# Mutating a minibinder against a high-potential iron-sulfur protein

The surface this binder covered, on a high-potential iron-sulfur protein from Gammaproteobacteria, consisted of a short helical stretch and several neighboring loops. The binder was a 63-residue, three-helix design. Nothing was measured in a lab: every structure and every effect described here was computed.

Target sequence: MSSQHDHPRGAKSRRQFLKLASGIALIPLVNISSVSAEDKKLIPLMESDPQAQALKYVATQEKAQSMPGYKAGSKCDNCLHFVAGTNGCNIFPGRSVDPDGWCAVWAPKPS

Starting binder: MSEEEEEAMEVFEWIIEEVRKTGLKRVAIEALRAIITWYKQSPEGPRAYIKALRRALKKLERS

Predicted starting complex, target first:
């Protein structure tokens, strides 16, 4: 019996908290100001940026293909760290990367 | 050391040498630490890759 060994008050309190969070999320009218993400694009990562140079980021497959450790077909859009909605990368917070780019810490996305 | 771990280490060794030459060691350390921290929250990467990443960070921090 793995049913609620926690006291119901604790579990109910958590569930109600989650419902309130959902309700707040369903008031996307406030999203108008928070949805500045729609107007607020990530800053494009430049190959000349220090963090990009440190990890050997390149914006094109043509450049990537000549890099040590490049594996055929490896690019940002199939990388473990890639964030598809914004072309973001968990390695470069606040920056967008070229989907056809590559960097030396590329790892395959889990299927 | 597995074949995959060796391949990853070769790439990471190249990064270590390059950042020493360009003075970007601290930037690289912070990036590698962030990746490892992210992996602890979502351990979806290949084990050999993560092992190599930890070795590379340790080596970079020592140099």
């Amino acid at each position: 019996m793995s049913s609620q060994h926690d006291h119901p008050r604790g579990a109910k309190s958590r569930r109600q908290f989650l419902k309130l969070a959902s309700g707040i999320a369903l008031i996307p009218l406030v999203n108008i100001s928070s949805v500045s993400a729609e107007d607020k694009k990530l800053i494009p990562l430049m190959e000349s940026d220090p963090q990009a140079q440190a990890l050997k980021y390149v914006a094109t497959q043509e450049k990537a293909q000549s890099m040590p450790g490049y594996k055929a077909g490896s690019k940002c859009d199939n990388c473990l760290h890639f964030v598809a909605g914004t072309n973001g990368c968990n390695i470069f917070p606040g920056r967008s990367v070229d989907p056809d780019g590559w960097c030396a810490v590329w790892a395959p996305k889990p299927s | 050391m597995s074949e995959e771990e060796e391949e990853a280490m070769e790439v990471f060794e190249w990064i270590i040498e390059e950042v020493r030459k360009t003075g970007l060691k601290r930037v690289a350390i912070e990036a590698l630490r962030a990746i490892i921290t992210w992996y602890k929250q979502s351990p979806e990467g290949p084990r050999a890759y993560i092992k190599a990443l930890r070795r590379a960070l340790k080596k970079l921090e020592r140099s």

Each trial mutated the best binder so far, called the template, and was compared with it.

## Trial 1: V27F

What V27F, in helix 2, did to predicted binding was improve it. Valine had packed against the target's Q51 and A54, whereas phenylalanine lay against P50 and Q51. Aromatic rings often sit well on proline, which may explain the gain. The binder's I15 also reached target L55, and its Y49 gained a hydrogen bond to target H81. This variant became the template.

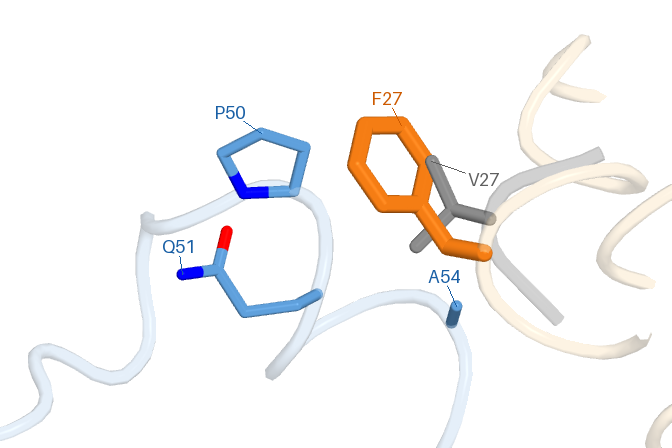
V27F beside P50, Q51 and A54, with the old side chain gray, the new one orange and target residues blue. These views use one predicted model apiece and draw its polar contacts as dashes; the discussion ignores those that don't recur across predictions.

## Trial 2: A31F

A31F, one turn along helix 2, was predicted to be strongly destabilizing for binding. Alanine had rested against the target's L55, and with phenylalanine there was no reliable bound arrangement. The space was probably too tight for a ring.

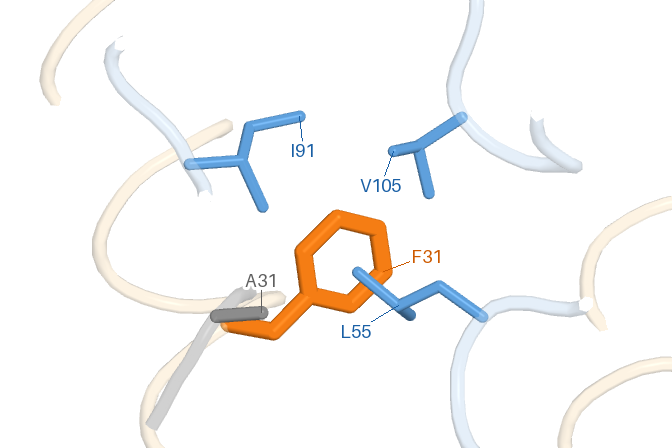
A31F laid onto the earlier design's pose, with target L55, I91 and V105.

## Trial 3: W38L

With W38L, also in helix 2, predicted binding went sharply downward. Tryptophan had packed against the target's N90, and the leucine variant could not be placed with confidence. This template may have depended on the large ring's surface, so tryptophan stayed.

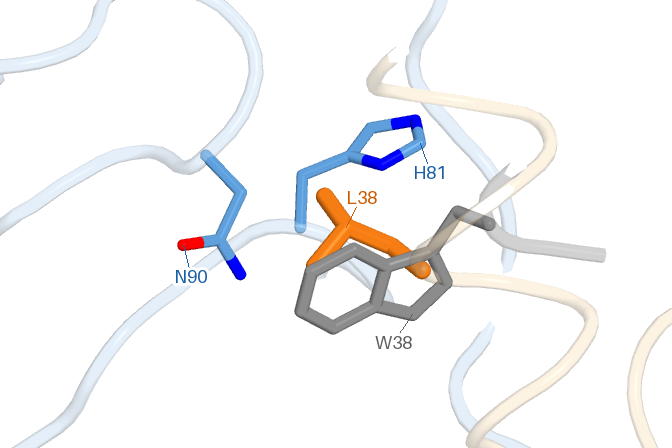
W38L near target H81 and N90.

## Trial 4: G45R

G45R, in the loop between helices 2 and 3, reduced predicted binding. Neither residue made a consistent contact with the target, so contacts did not explain the drop. Glycine allows backbone angles that arginine disfavors, and the loop may have needed them.

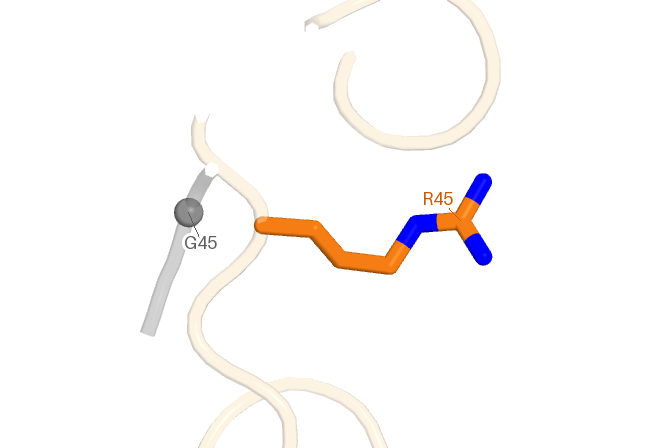
G45R, with the old binder laid onto the new pose and no target residue near enough to draw.

## Trial 5: E18A

The computed verdict on E18A, in helix 1, was a large destabilization of binding. Glutamate had packed against the target's K56 and formed a salt bridge with it. Alanine offered neither the reach nor the charge, and no dependable pose emerged, suggesting that this pair helped position the helix.

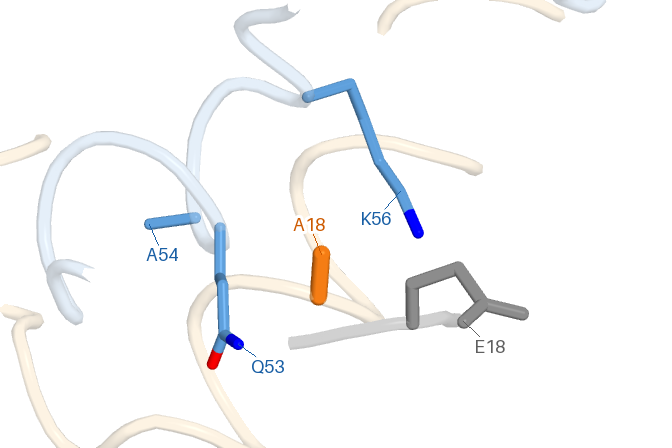
E18A with target Q53, A54 and K56.

## Trial 6: E7L

Predicted binding fell steeply with E7L, early in helix 1. Glutamate had only grazed the target's K71, and leucine found no lasting partner. The binder's F12 lost target V105, while its W38 regained target L80. Removing a negative charge near a lysine plausibly hurt, though so faint a contact hardly explained the size of the loss.

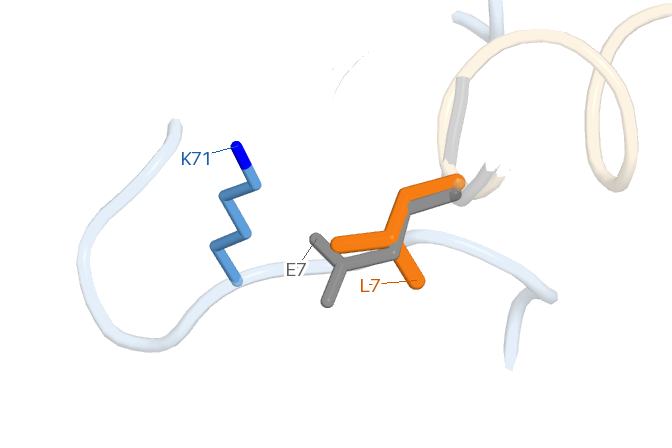
E7L near target K71.

## Trial 7: V11R

V11R, in helix 1, improved predicted binding. Valine had packed against the target's G69 and A104. Arginine kept both, added W102, and hydrogen-bonded to the backbone of A104 and W106. Its long stem can pack while its tip donates to carbonyl oxygens, a likely advantage against these loops. Although the binder's I15 lost its contacts with target L55 and K56, the variant became the template.

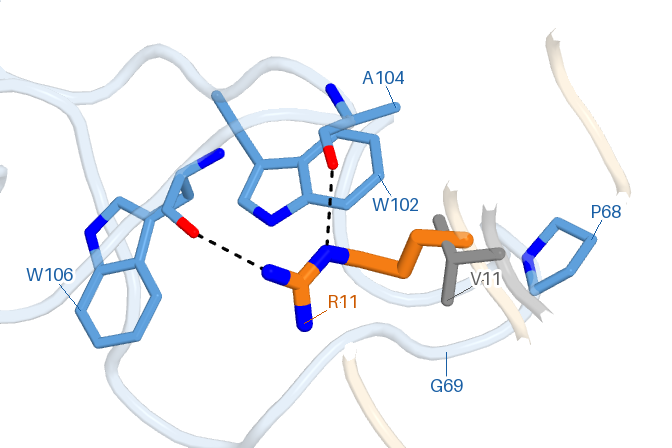
V11R among target P68, G69, W102, A104 and W106.

## Trial 8: A34R

A34R, in helix 2, was computed to be stabilizing for binding. Alanine had made no consistent contact. Arginine reached the target's I91 and P93 and hydrogen-bonded to the I91 backbone, apparently putting an idle position to work. It was carried forward.

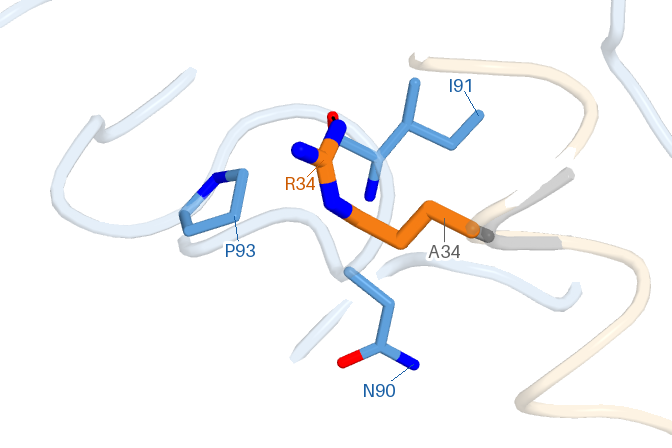
A34R with target N90, I91 and P93.

## Trial 9: I15L

The predicted direction for I15L, in helix 1, was upward. Isoleucine had packed against the target's A104, and leucine touched both A104 and L55. Leucine branches farther from the backbone, which probably helped it span the two hydrophobic side chains. The binder's W14 lost a contact with target W102, but the mutation joined the template.

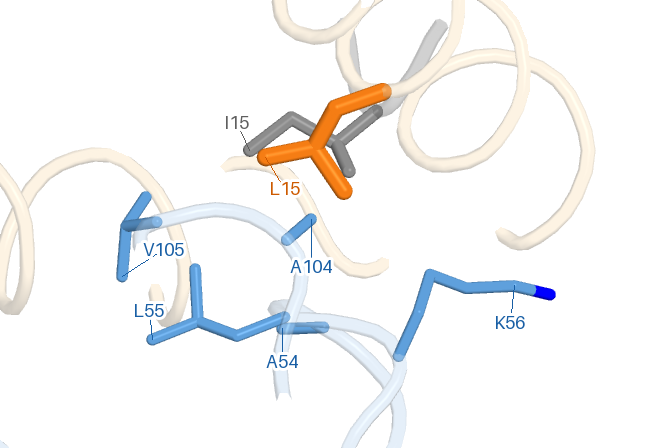
I15L among target A54, L55, K56, A104 and V105.

## Trial 10: E4D

What E4D, near the start of helix 1, did to predicted binding was essentially nothing. Neither acidic side chain held a contact with the target. The binder's E7 gained a salt bridge to target K71 without a clear overall benefit, and the template kept E4.

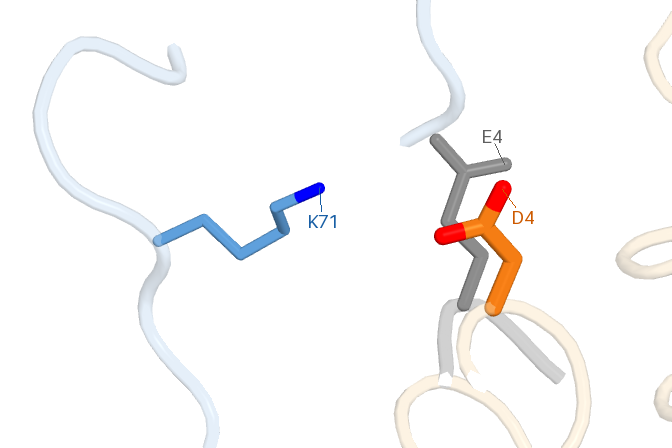
E4D with target K71.

## Trial 11: F27Y

F27Y, in helix 2, came out neutral for modelled binding. Tyrosine packed against the target's P50 and Q51 just as phenylalanine had. The ring seemed to be what mattered, with the hydroxyl adding little. Phenylalanine stayed.

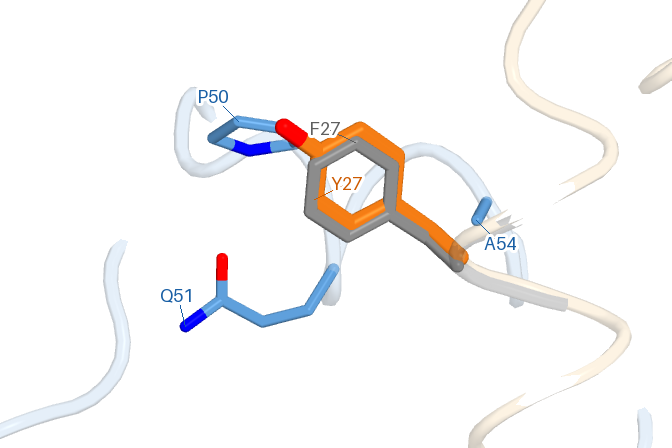
F27Y beside target P50, Q51 and A54.

## Trial 12: R11Q

R11Q, in helix 1, sent predicted binding far downward. Arginine's packing against the target's G69, W102 and A104 and its backbone hydrogen bonds gave way to glancing contacts with A104, V105 and W106. Polarity alone was evidently insufficient, and arginine's length and charged tip were probably what suited this site.

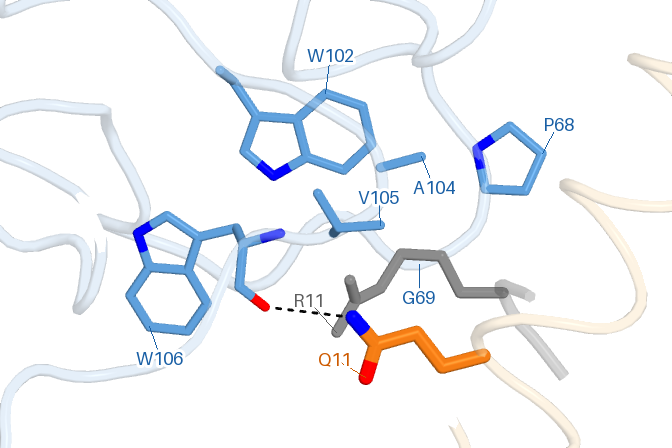
R11Q among target P68, G69, W102, A104, V105 and W106.

## Trial 13: W38L and K51R

Together, W38L in helix 2 and K51R in helix 3 improved predicted binding, and both entered the template. Tryptophan had by now only brushed the target's N90, whereas leucine packed against it. Binder position 51 had no consistent contact as lysine or arginine. The binder's E7 gained a salt bridge to target K71, and its R34 lost the hydrogen bond to target I91.

W38L alone had fared very badly in trial 3, but the template had since acquired R11, L15 and R34. That new background, K51R or both could account for the difference, so neither mutation could be credited alone.

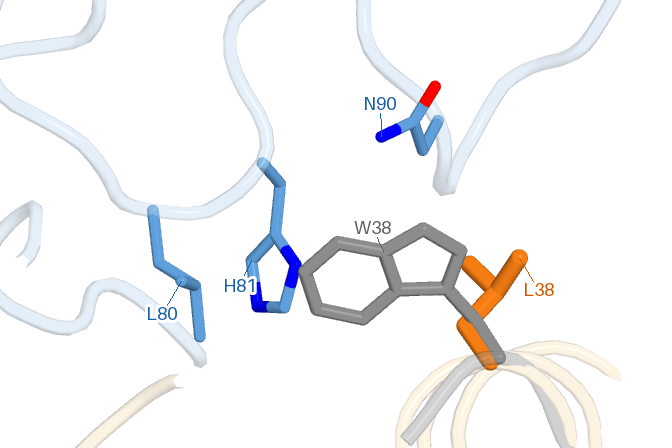
W38L with target L80, H81 and N90.

## Trial 14: G45R

On this template, the loop mutation G45R was predicted to be strongly destabilizing for binding. Glycine had lightly touched the target's L80 and P110, while arginine held no contact. The binder's P46 lost target P108, and its Y49 lost hydrogen bonds to target H81 and the V105 backbone. New contacts from binder R11 and Y39 did not compensate. As in trial 4, a disturbed loop was a plausible cause.

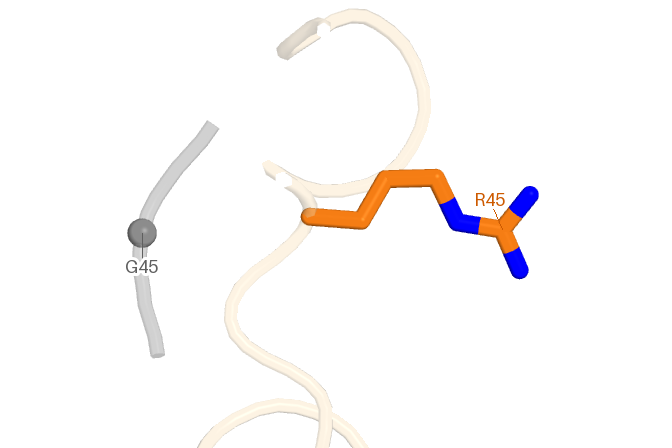
G45R, shown with the old binder laid onto the new pose and no target residue within drawing range.

## Trial 15: I35A

Computed binding dropped sharply with I35A, in helix 2. Isoleucine had packed against the target's H81, I91 and V105, but alanine only skimmed the first two. The binder's Y49 also lost both hydrogen bonds and its packing against target V105. The small side chain probably left a hollow that unsettled its neighbors.

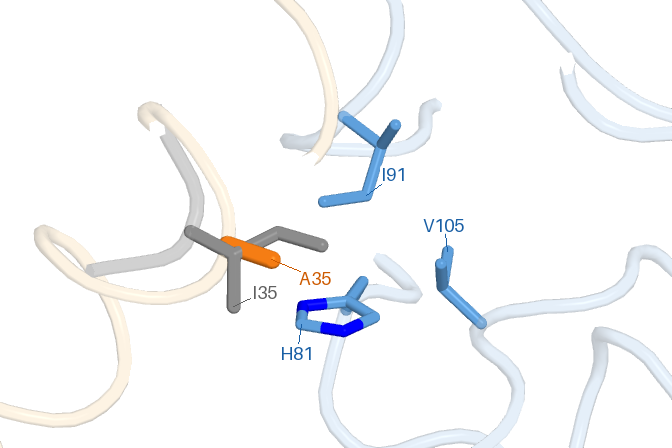
I35A facing target H81, I91 and V105.

## Trial 16: I35M

I35M, at the same position, greatly reduced predicted binding. Methionine reached the target's H81, I91 and V105, just as isoleucine had. Around it, the binder's R34 traded packing against target I91 for a backbone hydrogen bond, Y39 gained contacts, and P46 lost target P108. Taken with I35A, this suggested that the site needed isoleucine's compact, branched shape as well as its hydrophobic bulk.

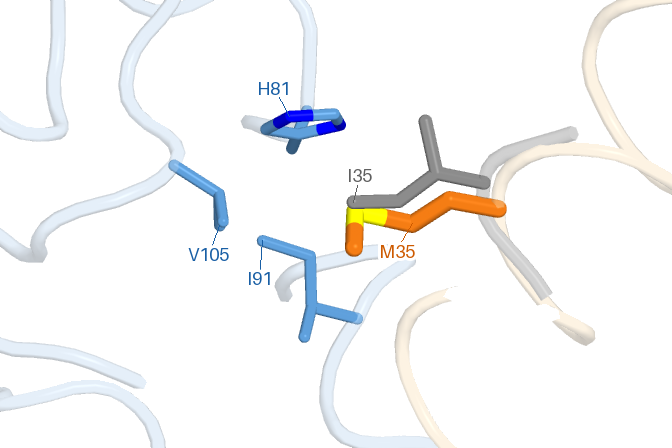
I35M facing target H81, I91 and V105.

## Trial 17: P46F

P46F, in the loop before helix 3, was modelled as destabilizing for binding. Proline had packed against the target's P108, while phenylalanine moved to L80 and P110, and the binder's Y39 gained contacts with target L80 and H81. Those additions may not have repaid the loss of proline's rigidity and its fit against P108. The template kept proline.

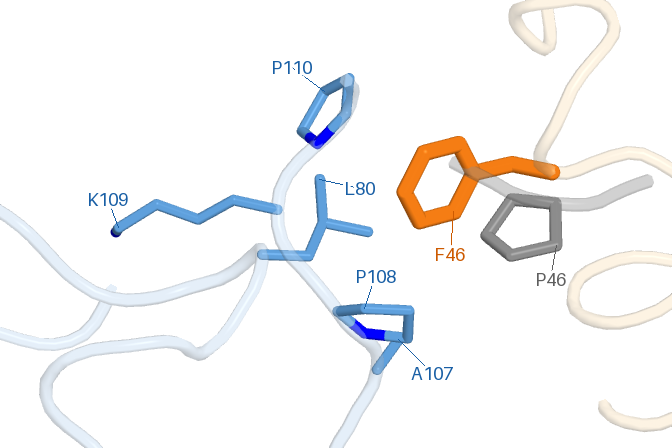
P46F near target L80, A107, P108, K109 and P110.

## What this target wants from a binder

The best design came from trial 13 and carried V11R, I15L, V27F, A34R, W38L and K51R. It was predicted to bind far better than the starting design, with a confidently modelled interface.

Final binder: MSEEEEEAMERFEWLIEEVRKTGLKRFAIEALRRIITLYKQSPEGPRAYIRALRRALKKLERS

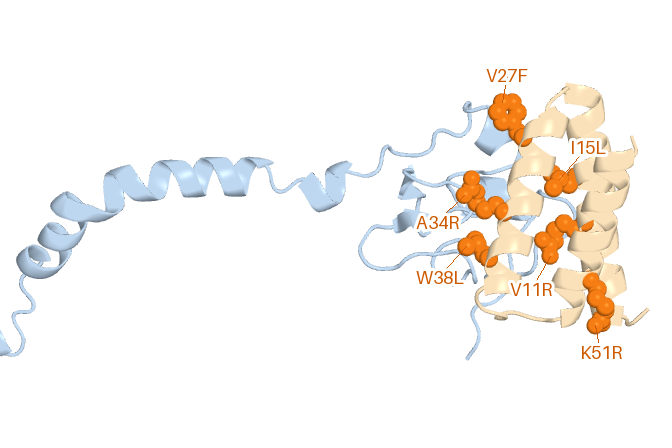
The final complex, with the target pale blue, the binder pale orange and side chains that differ from the start as orange spheres.

On helix 1, the predictions favored arginine at 11 to reach the target's backbone at A104 and W106, leucine at 15 to span target L55 and A104, and glutamates at 7 and 18 facing target K71 and K56.

On helix 2, they favored an aromatic ring at 27 against target P50 and Q51, a small residue at 31, arginine at 34 beside target I91 and P93, and isoleucine at 35 against target H81, I91 and V105. Leucine at 38 was favored only in the later template, alongside K51R. The binder's F12, W14, V19, L24, E44 and Y49 also contacted the target but were never mutated, so their preferences remained untested.

The predictions argued against bulk at 31, removing the charge at 7 or 18, glutamine at 11, alanine or methionine at 35, and large replacements for the loop's G45 and P46.